# Mutating a minibinder against a YgfZ-like domain

The target is the tRNA-modifying protein YgfZ-like beta-barrel domain-containing protein from Enterobacterales.

Target sequence: MVARAKFRGANKRALWTLSGTASRVPEAGEDTELKMGDNWRRTGTVLAAVQLDDGSLMVQVVMNNDMEPDSVFRVRDDAGSLSIKPLPYSLEED

Starting binder sequence: NSKKFDELLLKFALKAREVAKKLGLSPIDAIIIATHYLLASKGKERRRVMKKGVKLFGKKALDELFKILKKEAKKDPEFKKYFKNV

Computed backbone of the complex, before any changes:
Amino acid sequence: MVARAKFRGANKRALWTLSGTASRVPEAGEDTELKMGDNWRRTGTVLAAVQLDDGSLMVQVVMNNDMEPDSVFRVRDDAGSLSIKPLPYSLEED
Amino acid sequence: NSKKFDELLLKFALKAREVAKKLGLSPIDAIIIATHYLLASKGKERRRVMKKGVKLFGKKALDELFKILKKEAKKDPEFKKYFKNV
Repeated sequence: MVARAKFRGANKRALWTLSGTASRVPEAGEDTELKMGDNWRRTGTVLAAVQLDDGSLMVQVVMNNDMEPDSVFRVRDDAGSLSIKPLPYSLEED
Repeated sequence: NSKKFDELLLKFALKAREVAKKLGLSPIDAIIIATHYLLASKGKERRRVMKKGVKLFGKKALDELFKILKKEAKKDPEFKKYFKNV
């Protein structure tokens, strides 16, 4: 089967920016996890991460496009937590 | 397969970061522009991404970035299976 963006268009992947706390700056390719009650579920892949001047972490991830705005994430197995942060500019504007 | 999709998107993002550093561009902005370009489902969305890229980097630098990215994507035939924009 040839995978296409249109078939993966049921394809629910989107780019998200997360920010918050972590014990370390994750490497590209590491998993992120979504909090599901008392448990965590793998949800996305880190594309980039940087520690900001205030010590907080900013992470670019690819994951499903249907995440709730108040969802809680973490770097896999990390004690910190991350939340969705809007991009600094709009791609829809004109 | 979402794992392969993510791996290829990661590969593209990492190349964008590398090229951005060489061109003196923001690596984070380059990752954002490159990955949104690859994820855009319609031509209108792609044009909006490129318009934003011009605003961030200037046309010359953006064109050079994508010239290199598209050349690198051609080396791996799996990209065409998952992404139509390359």

All structures here are models, so every effect on binding is a prediction rather than a measurement.

## L10V and K52R

The first variant, L10V with K52R, is predicted to strengthen binding and becomes the working design. In the binder's first helix, the shorter V10 keeps target A28 and exchanges L47 for G29, while binder L14 also reaches A28. In the third helix, R52 only grazes target Y89, against which lysine packed. A closer fit around A28 may explain the gain, but neither mutation is tested alone.

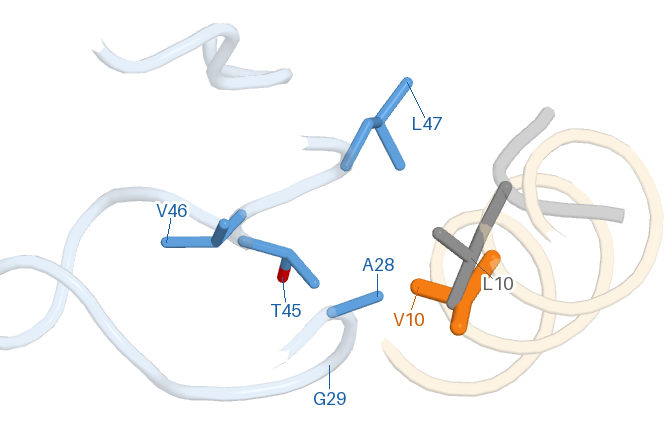
L10V near target A28, G29 and L47, with the old side chain gray, the new one orange and target residues blue. The close-ups each come from a single predicted structure, whose polar contacts are dashed; the description keeps to bonds found in a majority of the models.

## F5W and R52K

Combining F5W with R52K scores far below the working design, and both are dropped. Tryptophan in the first helix meets target R13 as phenylalanine did, and K52 packs against target Y89 and L91. However, the binder shifts, separating its D6 from target T45 and its I32 from target Q60. These losses may outweigh a new hydrogen bond from binder D29 to Y89.

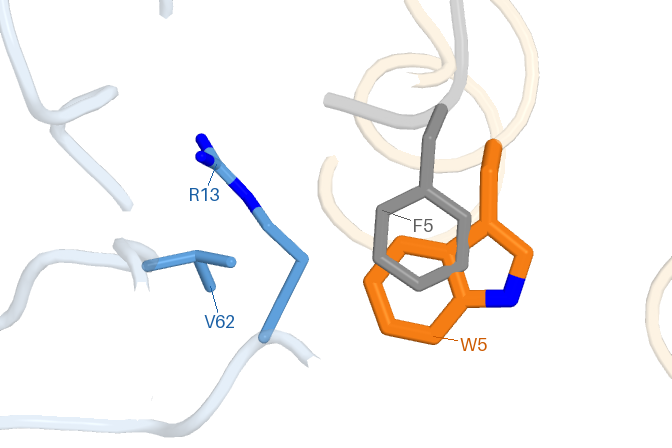
F5W beside target R13 and V62.

## F5W and A13V

With F5W and A13V, computed binding goes down, so the working design stands. Binder A13 rests on target L47, but the larger valine finds no stable partner. W5 stays on target R13 as the binder moves and again loses the contact between its I32 and target Q60. Binder K3 gains a salt bridge to target D31, perhaps offset by repulsion from target R42.

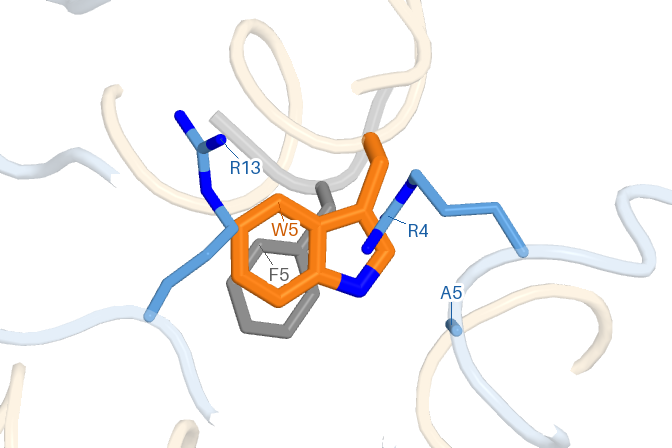
F5W with target R4, A5 and R13.

## A13V and R52K

The A13V, R52K variant is a poorer predicted binder and is set aside. Again V13 loses alanine's contact with target L47, while K52 packs on target Y89 and L91. In this arrangement, the added packing near the target's C-terminus apparently fails to compensate.

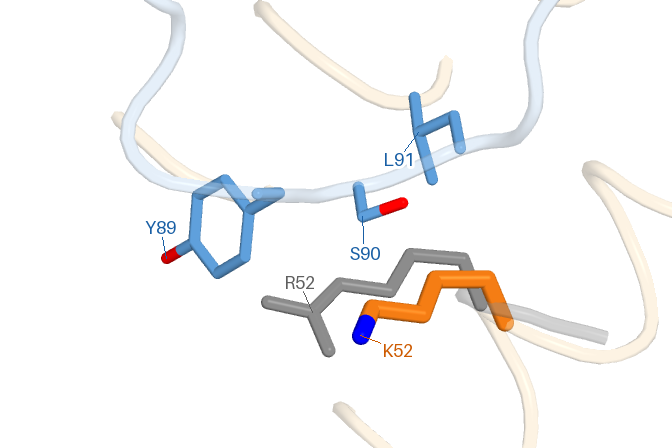
R52K near target Y89, S90 and L91.

## I32V and L39Y

I32V and L39Y, both in the second helix, are predicted to weaken binding greatly and are not kept. Binder I32 packs on target L15 and Q60, whereas valine, one carbon smaller, only brushes Q60 and Y89. Y39 retains leucine's contacts with target A14 and L15, adds R4 and A5, and hydrogen-bonds to the backbone of R13 and A14. Extra contacts evidently do not guarantee a better prediction.

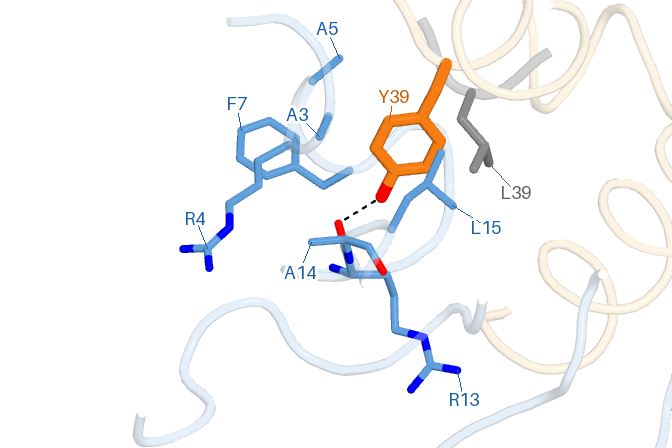
L39Y among target R4, A5, R13, A14 and L15.

## I32V and L39N

Pairing I32V with L39N also scores far below the working design, which is unchanged. The polar N39 keeps target L15 but loses A14, and V32 again makes only glancing contacts. Since two very different residues at binder position 39 give similar outcomes, the shared I32V is a likely cause, although both may simply fit worse than leucine.

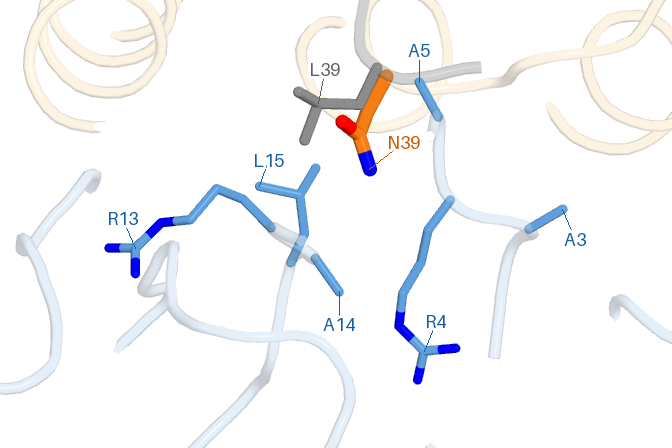
L39N near target R13, A14 and L15.

## F5W and S41F

For F5W with S41F, the predicted effect is positive, and this variant becomes the working design. S41, in the loop after the binder's second helix, has no lasting target contact. Phenylalanine there packs against target A5, L87 and L91, a nonpolar patch suited to an aromatic ring, and makes a backbone hydrogen bond with R8.

W5 now touches target F7 as well as R13. Binder L9 also gains F7 and binder I32 gains target P88, though binder T35 leaves target L47. Because both earlier F5W variants scored lower, F41 plausibly drives the gain, perhaps by favoring an arrangement that suits tryptophan.

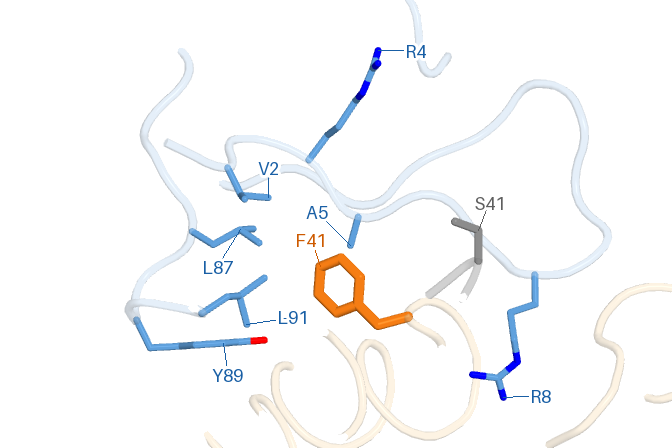
S41F near target A5, R8, L87 and L91, with the old binder superimposed on the new pose.

## I28D and K84E

Computed binding goes down sharply with I28D and K84E, and neither is retained. In the binder's second helix, I28 covers target A48, V50 and M58. Aspartate hardly engages this hydrophobic patch, where shielding its charge from water would probably be costly. Binder loop position 84 only skims target R8 as either lysine or glutamate, making I28D the likelier cause.

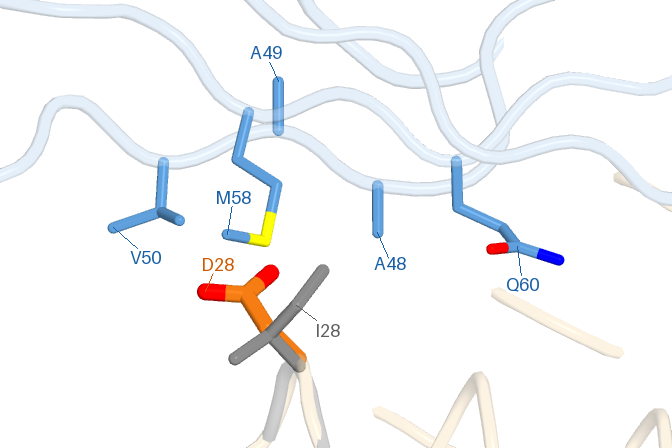
I28D facing target A48, A49, V50 and M58.

## T35I and A40E

The variant with T35I and A40E is a much poorer predicted binder and is discarded. Binder T35 packs on target L15 and binder A40 on target A5, but both larger replacements meet target F7 instead. Binder H36 loses its packing on target Y89, and binder Y37 its backbone hydrogen bond with target R8. This end of the second helix may need small side chains to sit close.

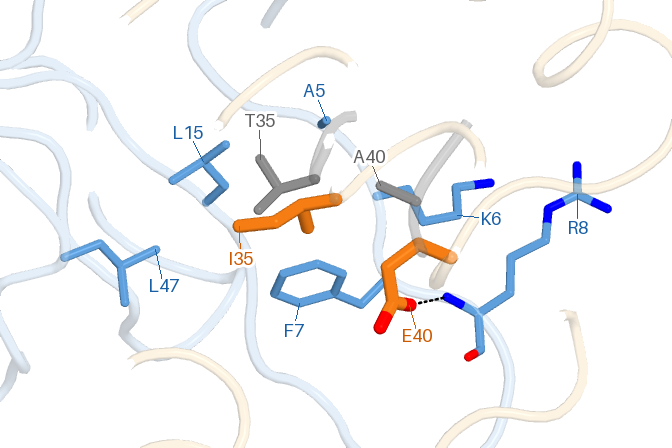
T35I and A40E near target A5, F7, R8 and L15.

## V10W and I32Y

V10W with I32Y scores far below the working design and is not carried forward. Binder V10 lies against target A28 and G29, and binder I32 against target Q60, P88 and Y89. With aromatic rings at both positions, the model cannot place the binder reliably. Crowding is plausible, but there are no dependable new contacts to confirm it.

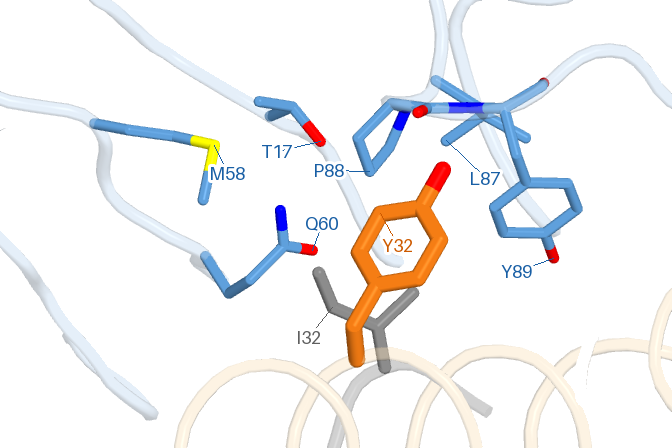
I32Y near target Q60, P88 and Y89, with the variant superimposed on the earlier design's pose.

## I32V and L38K

The predicted effect of I32V with L38K is strongly negative, leaving the working design in place. V32 holds target Q60 but loses P88 and Y89. In the same helix, K38 lacks leucine's backbone hydrogen bond with target R8, and its positive charge may be unwelcome near that arginine. The binder shifts, and its H36 loses the hydrogen bond to target Y89.

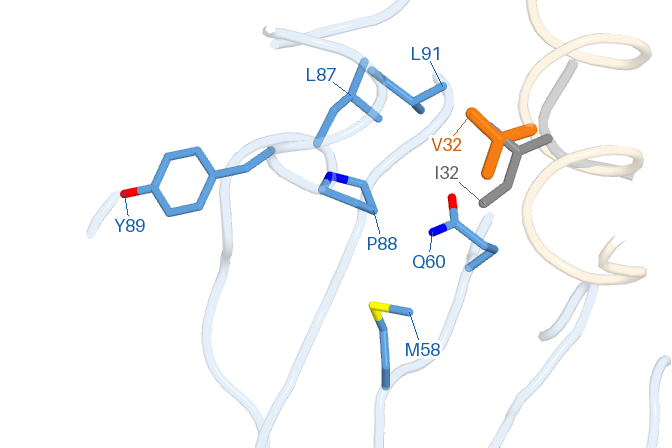
I32V near target Q60, P88 and Y89.

## L9W and H36F

Together, L9W and H36F are predicted to weaken binding severely, and both are rejected. Binder L9 fits among target F7, L47 and V62, where tryptophan may be too bulky. Binder H36 packs on target A5, L15, L87 and Y89 and hydrogen-bonds to Y89, which a phenylalanine side chain cannot do. The variant has no reliable modeled placement, so these explanations remain tentative.

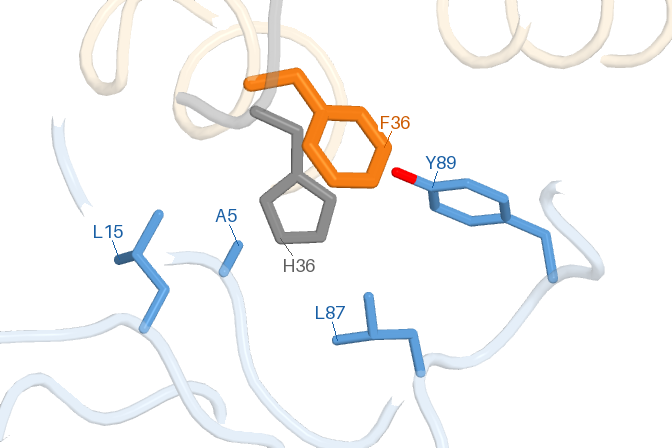
H36F near target A5, L15, L87 and Y89, with the variant overlaid on the earlier design's pose.

## F41A and R48N

With F41A and R48N, computed binding falls steeply, so the working design stays. Alanine gives up all of the ring's packing on target A5, L87 and L91. In the binder's third helix, the shorter N48 still touches target E92 but loses arginine's packing and hydrogen bond with L91. The binder moves, and its D6 leaves target T45. The result is consistent with an anchoring role for F41, without isolating it.

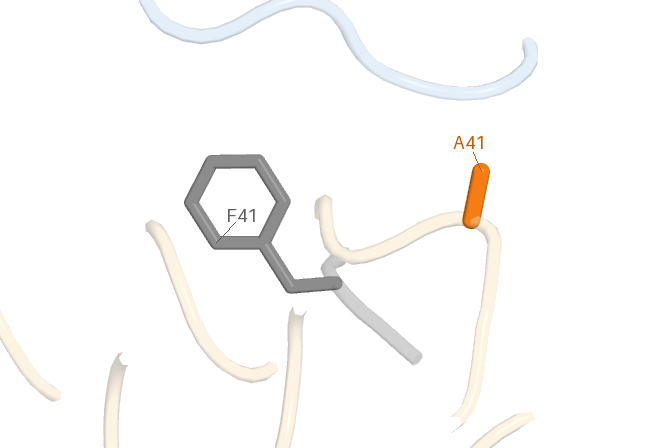
F41A with the old binder superimposed on the new pose and no target residue near enough to draw.

## V10L and A13V

The V10L, A13V variant is a better predicted binder and becomes the working design. L10 keeps valine's contacts with target A28 and G29, and this time V13 holds on to target L47. Binder I28 adds target A49 and Q60, while binder L14 and I31 each lose a contact. Valine at 13 may fit now because its neighbors, including L10, have changed: a mutation's effect can depend on its background.

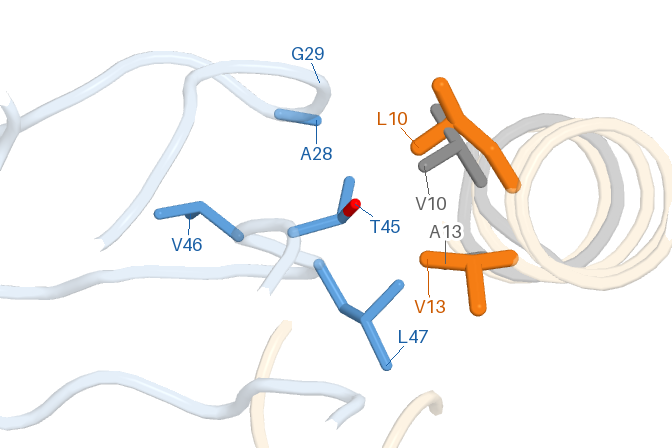
V10L and A13V against target A28, G29 and L47.

## I28V and E45Q

I28V with E45Q scores well below the working design and is dropped. Binder I28 spans target A48, A49, V50, M58 and Q60, but valine retains only a faint touch on Q60. In the third helix, Q45 meets target E93, whereas glutamate packed on L91. The binder shifts, pulling its W5 and L9 off target F7 and its V13 off target L47. Even one carbon at position 28 may matter.

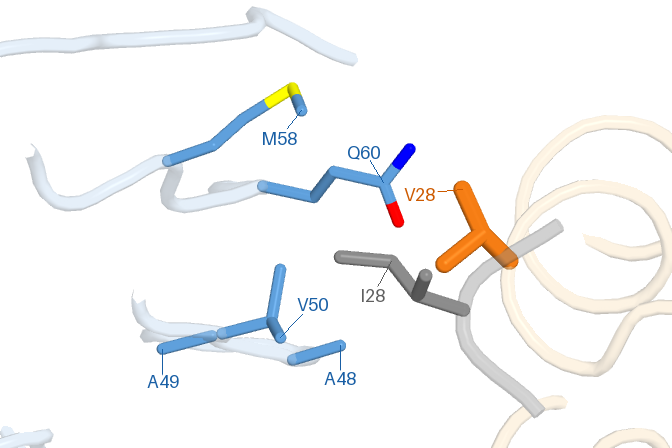
I28V beside target A48, V50, M58 and Q60.

## L10V and I28G

L10V and I28G are predicted to weaken binding substantially, and the working design is retained. V10 keeps target A28 and G29, but G28 makes no steady contact, and binder I32 loses target P88 and Y89. Since earlier working designs tolerated V10, glycine is the likelier cause: it leaves the hydrophobic patch uncovered and tends to destabilize helices.

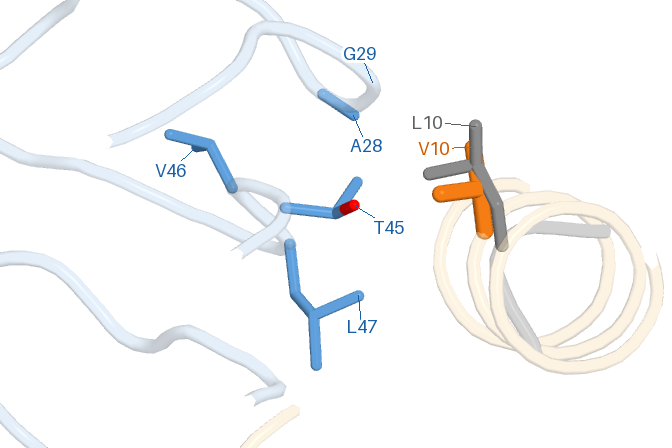
L10V near target A28, G29 and L47.

## The final design

The best design carries F5W, A13V, S41F and K52R, and is a far better predicted binder than the start, with a confidently modeled interface.

Final binder sequence: NSKKWDELLLKFVLKAREVAKKLGLSPIDAIIIATHYLLAFKGKERRRVMKRGVKLFGKKALDELFKILKKEAKKDPEFKKYFKNV

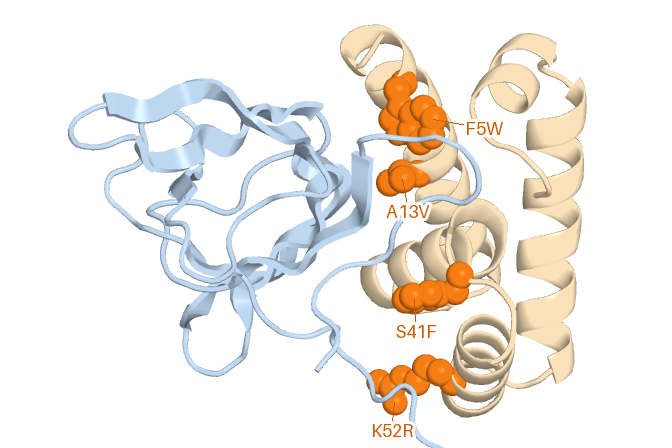
The final complex, with the target pale blue, the binder pale orange and side chains that differ from the start as orange spheres.

## What the target favors

Because mutations come in pairs, preferences at single positions are inferences. The predictions favor isoleucine at binder position 28, covering target A48, V50 and M58, and at 32, bridging target Q60, P88 and Y89. Every variant replacing either scores far lower. They also favor an aromatic ring at binder position 41, against target A5, L87 and L91.

In the binder's first helix, the models favor leucine at 9 and a medium aliphatic residue at 10. W5 on target F7 and R13, and V13 on target L47, appear in improved variants only once F41 is present. Polar contacts complete the modeled interface: binder D6 with target R13 and T45, binder H36 with target Y89, binder R48 with the backbone of target L91, and backbone hydrogen bonds between binder residues 37–39 and target R8.

The predictions argue against shrinking binder positions 28, 32 or 41, adding charge at 28, 38 or 40, placing large rings at 9, 10 or 32, and removing the hydrogen-bonding side chain at 36.